User: The target is an RNA polymerase sigma-70 factor from Odoribacteraceae: MEMQPDEFIDQINRKQMPAFRELFGTFYRYLVLYALRYVKQQEVSEDVVQEVFIAIWESDKKYNSYHGFRAFLYDAVKNRCLNYLKHEEVERRHAEILLQEQNEEDEDYRLMREELYRELHRTVDELPKRCRQVFELHLQGKKNEEIAQVLELSVETVKTQKKKAMYFLRERLGKSYYLLIILNIIDL

The starting design is a 66-residue minibinder: SEYLRRLQAEAFELQGQILMARIKIREAAGAGDPRRYRYYMRRYFALMRAYKAVQDLIEAEIERLQ

Co-folded model of the target and the binder:
């Protein structure tokens, strides 16, 4: 640790980039190991820790001490892990609960999502048939093994067709492709 | 192994760069700056692809060492 604790906390409170580099260098690997105790998946653990750091960057919260800040970091990671686990359990039951149309959020956001969905659907219709079949099942949330079973293909063929589809979509959609990813409309 | 350590260090560096890109994306969105938003989104996806490639190499090296 190169920065003194009091200077570190002051710079964190002032959103200074050197302190955020220090935050990452000092805590990232330990927090990921801590998250792994809950969620058991490297990718999820890393995303949880990334989200905590982003939340600190965006928060107006001021921290009074190094030890309090460190305790906050571990608490925040734990809470996000527990929320992840709770969401995973509930997701299976939500298939039955999607019965009532719900209502309006920001209309501009909804219109943007609708336009992105239309562009995606049009572009997916232009895919070669096998690529399209694979990608449509992917959009439904099916894993590679499930897609392979449904379409009577090898898992290797499913991976190849999915890669071809993703490449085609990236080339045809341009910037909209990245918006679709960031908005969680399609997965990487 | 020295090779595995180097790969792990590269993965760690990429995660730091991914964090910075994610922060810049959020700042561009908040500022309503679509050009900067697009720039950092492209960087983010390039970094994610690089990270995936490094992770594949790490997994292969761990398996070779078993």

How does it sit?

Reply: All structures and binding outcomes here are computed, not measured. The binder's first helix lies across the target's Phe24, Tyr28, Phe53, Ile54 and Trp57, with arginines reaching nearby acidic residues. Its second helix adds a hydrogen bond to target Glu46. This design is our initial reference, the best so far, on which each trial is built and judged.

User: Binder Phe12 rests against target Phe24, Tyr28 and Arg29, and binder Gln15 hydrogen-bonds to Tyr28 and Gln50. Should F12L+Q15N go into affinity maturation?

Reply: No, predicted binding falls sharply, and no reliable pose emerges. Shorter asparagine may miss the hydrogen bonds, but this trial cannot separate the mutations.

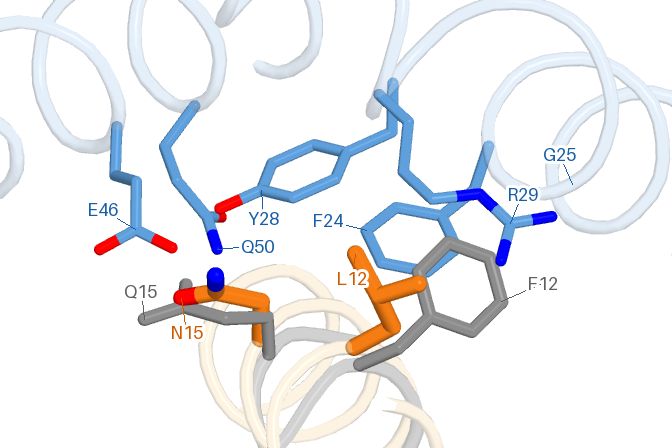
F12L+Q15N near target Phe24, Tyr28 and Gln50, with old side chains gray, new ones orange and target residues blue. Dashes in these pictures mark polar contacts in a single prediction; the text goes by what most predictions agree on, which may be fewer bonds.

User: Binder Ile23 touches target Trp57, and binder Tyr51 hydrogen-bonds to Glu46. Is I23A+Y51D likely to hurt?

Reply: Yes, it is predicted to hurt badly, leaving the binder's placement uncertain. Alanine offers less nonpolar surface and aspartate could repel Glu46; either might be responsible.

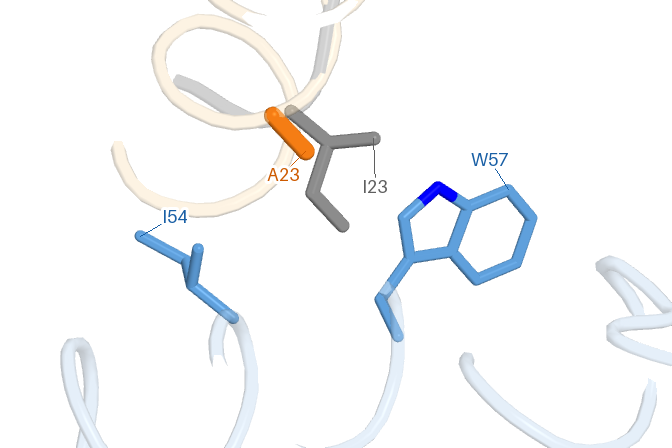
I23A beside target Ile54 and Trp57.

User: Binder Leu19 nestles against target Gln50, Phe53 and Ile54, while binder Glu27 hydrogen-bonds to Trp57. How does L19Y+E27D alter the interaction?

Reply: The modelled interaction is greatly diminished, with no dependable pose. Tyrosine may be too bulky here, or aspartate too short.

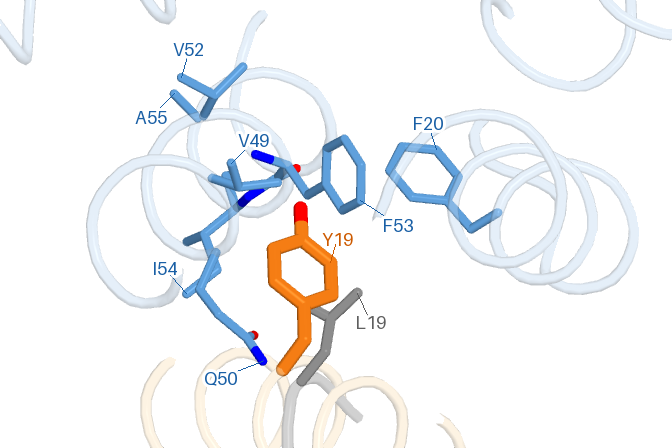
L19Y among target Phe20, Gln50, Phe53 and Ile54.

User: Arg42, on the binder's second helix, has no stable target contact. Should R42L go forward?

Reply: It is optional, as predicted binding is about the same. The pose moves, but leucine finds no partner either. The reference keeps arginine.

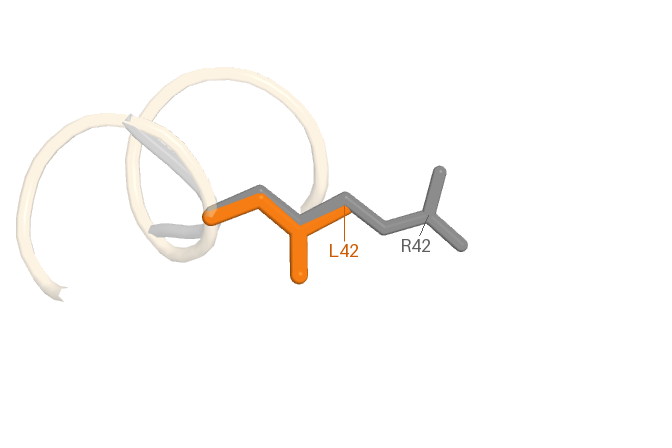
R42L, with no target residue near enough to draw.

User: Ile18, on the binder's first helix, only grazes target Gln50. Is I18H likely to hurt?

Reply: Yes, binding is expected to weaken. Histidine hydrogen-bonds to Gln50, the binder shifts, and its Gln15 trades packing against target Glu46 for a hydrogen bond. These bonds may not repay the cost of stripping water from polar groups.

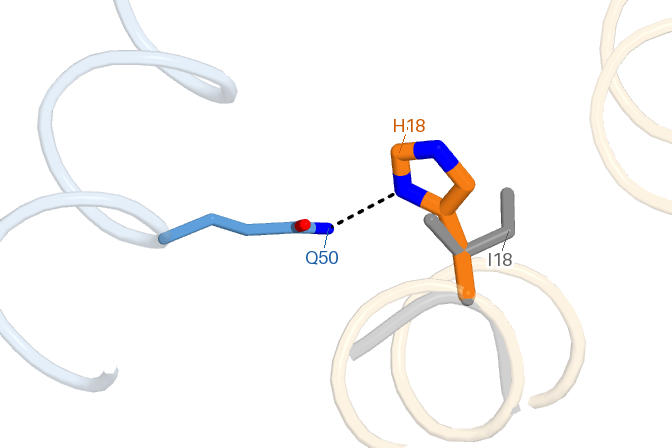
I18H beside target Gln50.

User: Binder Phe45, on the second helix, lacks a lasting target contact. State how F45L alters the interaction.

Reply: The predicted interaction is essentially unaltered, although the pose adjusts. Leucine also stays out of the interface, and the reference stands.

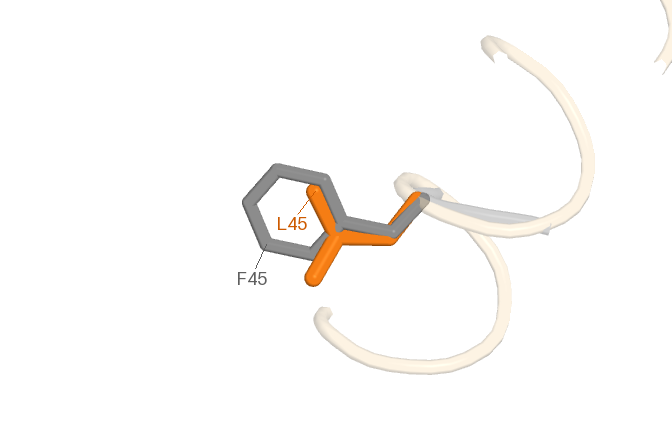
F45L, with no target residue within drawing range.

User: Binder Met20 touches target Met17, while the binder's terminal Gln66 has no steady partner. Does M20I+Q66L belong in affinity maturation?

Reply: Yes, it boosts predicted binding and becomes the reference. In a shifted pose, Ile20 still meets Met17 and Leu66 remains unengaged. The more rigid isoleucine may pack more favorably, but neither mutation can be credited alone.

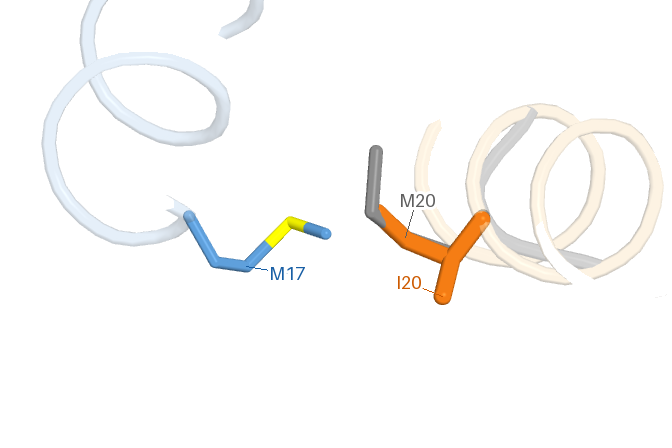
M20I beside target Met17.

User: Binder Arg22 forms a salt bridge with target Asp47 and leans on Ile54. Is R22H likely to do harm?

Reply: Yes, the predicted loss is large, and no trustworthy pose remains. Histidine, shorter and mostly uncharged, probably cannot sustain the salt bridge.

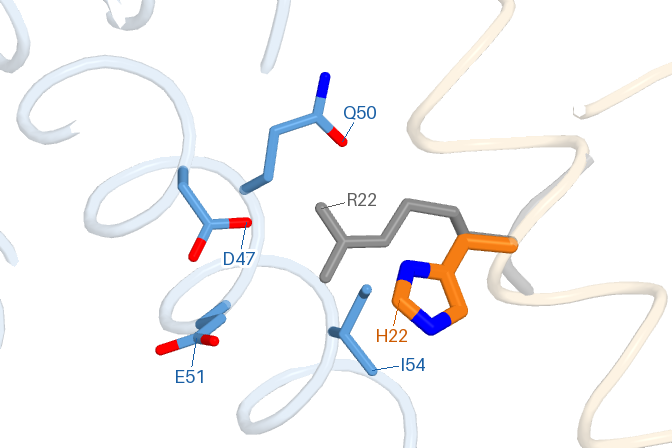
R22H near target Asp47, Glu51 and Ile54.

User: Gly16, within the binder's first helix, just brushes target Phe24. What does G16W do to the interaction?

Reply: The computed interaction is enhanced, and G16W joins the reference. Tryptophan lies against target Met17, Phe20, Arg21 and Phe24, and as the binder resettles, its Glu13 gains a salt bridge to Arg21. The broad ring plausibly covers a largely nonpolar patch that glycine leaves open.

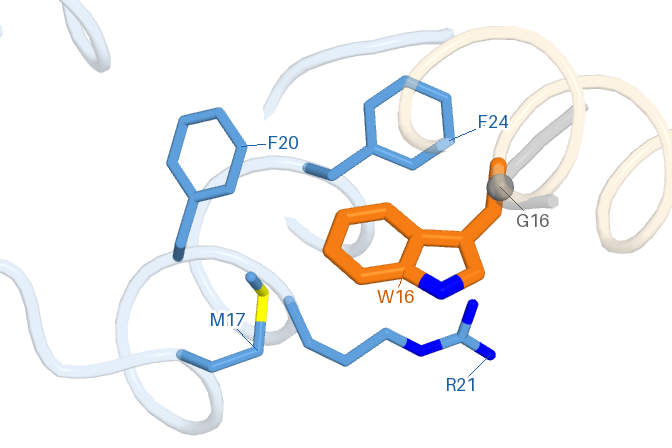
G16W among target Met17, Phe20, Arg21 and Phe24.

User: Binder Trp16 covers that patch, while binder Arg64 has no stable contact. Should W16V+R64D advance?

Reply: No, it severely undermines predicted binding. Val16 reaches only Arg21 and Phe24, and Asp64 has no partner. The binder shifts, gaining contacts around target Ile182, while its Leu19 and Ile23 lose target Phe20. Losing the ring is the likelier cause, though it is not isolated.

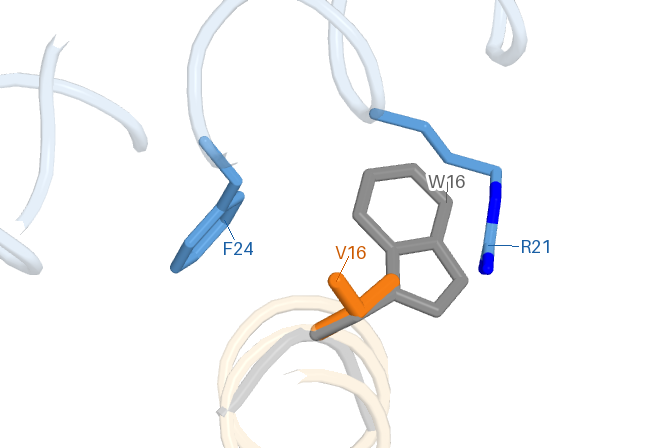
W16V beside target Arg21 and Phe24.

User: In the reference, binder Trp16 covers the same patch and binder Leu66 touches target Met166. Would W16E+L66D hurt?

Reply: Yes, modelled binding is far weaker. Glu16 retains only Phe24, and Asp66 hydrogen-bonds to target Ser154 and Thr157. The pose changes and binder Glu13 loses its salt bridge. A charge probably suits the patch poorly, although Asp66 may contribute.

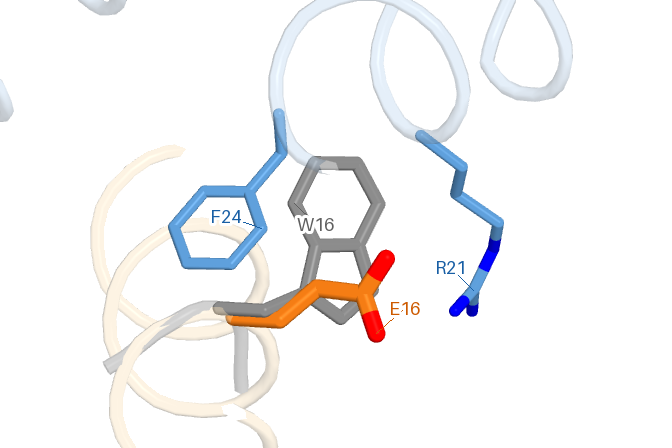
W16E beside target Arg21 and Phe24.

User: Binder Phe12 now contacts target Phe24, Gly25, Tyr28 and Arg29. State how F12L alone alters the interaction.

Reply: The predicted interaction strengthens, so F12L enters the reference. Leucine touches just Phe24 and Tyr28, and those contacts do not explain the gain. The result points to Q15N as the problem in F12L+Q15N, though the surrounding sequence differs.

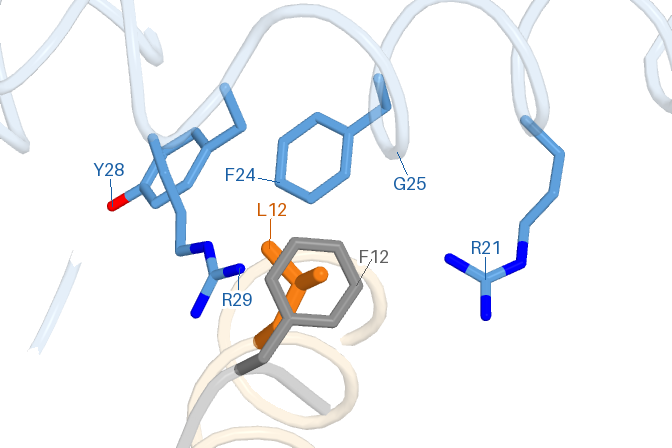
F12L near target Phe24, Gly25, Tyr28 and Arg29.

User: Arg5, early in the binder's first helix, makes no persistent target contact. Should R5G go into maturation?

Reply: It is optional; computed binding seems unaffected. Glycine makes no contact either, and the reference retains arginine.

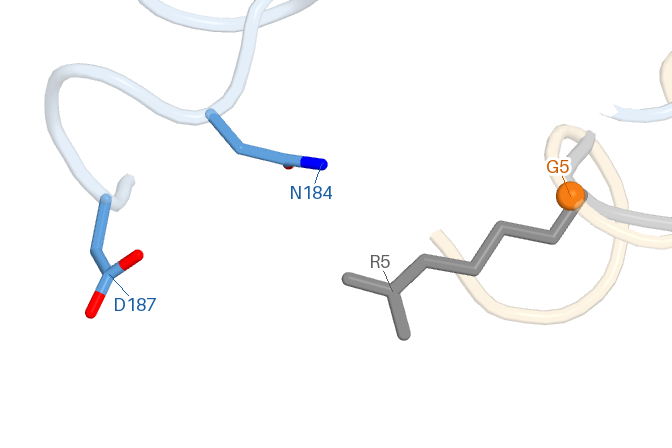
R5G near target Asn184 and Asp187.

User: Binder Arg22 still engages target Asp47 and Ile54, while binder Leu66 now has no steady partner. Is R22N+L66W likely to hurt?

Reply: Yes, predicted binding drops. Asn22 keeps Ile54 but loses the salt bridge, and Trp66 finds no lasting contact. The missing charge is the likely reason, consistent with R22H, though the mutations are not separated.

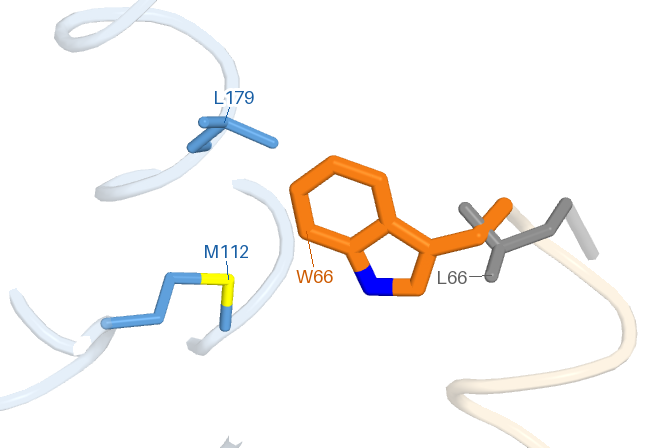
L66W near target Met112 and Leu179.

User: Binder Leu12 rests on target Phe24 and Tyr28, with binder Leu66 still free. How does L12A+L66F change the interaction?

Reply: It leaves the predicted interaction about the same, so the reference stays. Ala12 loses its contacts, while Phe66 meets target Arg170 and Leu188, and other binder residues gain contacts near the target's C-terminus. Gains may offset losses, or position 12 may simply need little bulk.

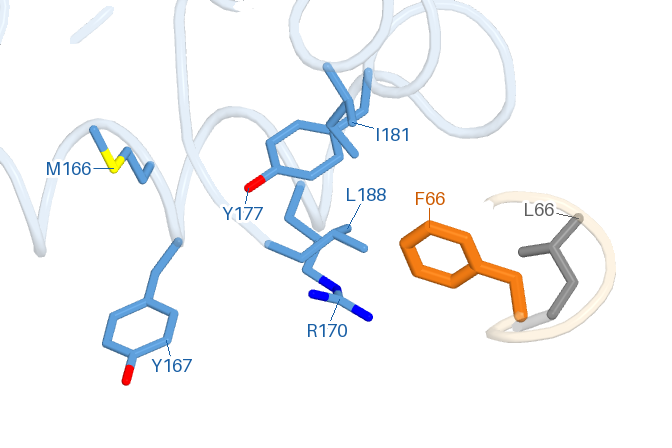
L66F near target Arg170, Ile181 and Leu188.

User: Which design is best overall?

Reply: The one carrying F12L+G16W+M20I+Q66L, which has a confidently modelled interface and is predicted to bind far better than the start: SEYLRRLQAEALELQWQILIARIKIREAAGAGDPRRYRYYMRRYFALMRAYKAVQDLIEAEIERLL

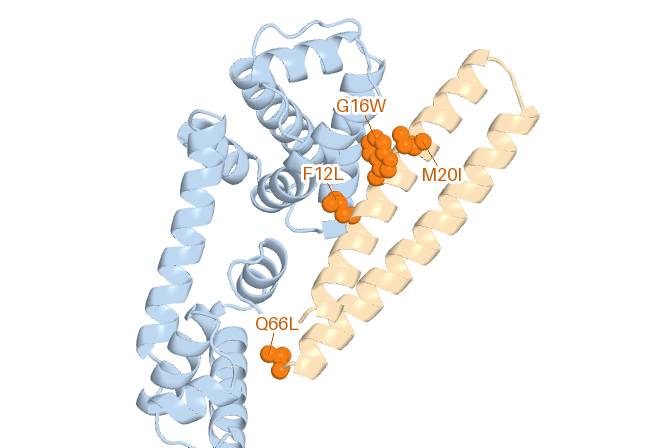
The final complex, with the target pale blue, the binder pale orange and the F12L+G16W+M20I+Q66L side chains as orange spheres.

User: What does this target want from a binder?

Reply: The predictions favor a helix with a nonpolar face and well-placed polar partners. They favor tryptophan at binder position 16, spanning target Met17, Phe20, Arg21 and Phe24, and arginine at 22, reaching target Asp47. Leucine is preferred to phenylalanine at 12. Support for the binder's Gln15, hydrogen-bonded to target Tyr28 and Gln50, and its aliphatic Leu19, Ile20 and Ile23 comes only from paired mutations. Binder Glu13 and Arg26 form salt bridges with target Arg21 and Glu58, and binder Tyr51 bonds to Glu46, though none is tested alone.

The predictions argue against histidine at 18 or 22 and, less directly, against small or acidic residues at 16, a shorter side chain at 15 and extra bulk at 19. Binder positions 5, 42 and 45 tolerate the mutations tried but offer no predicted gain.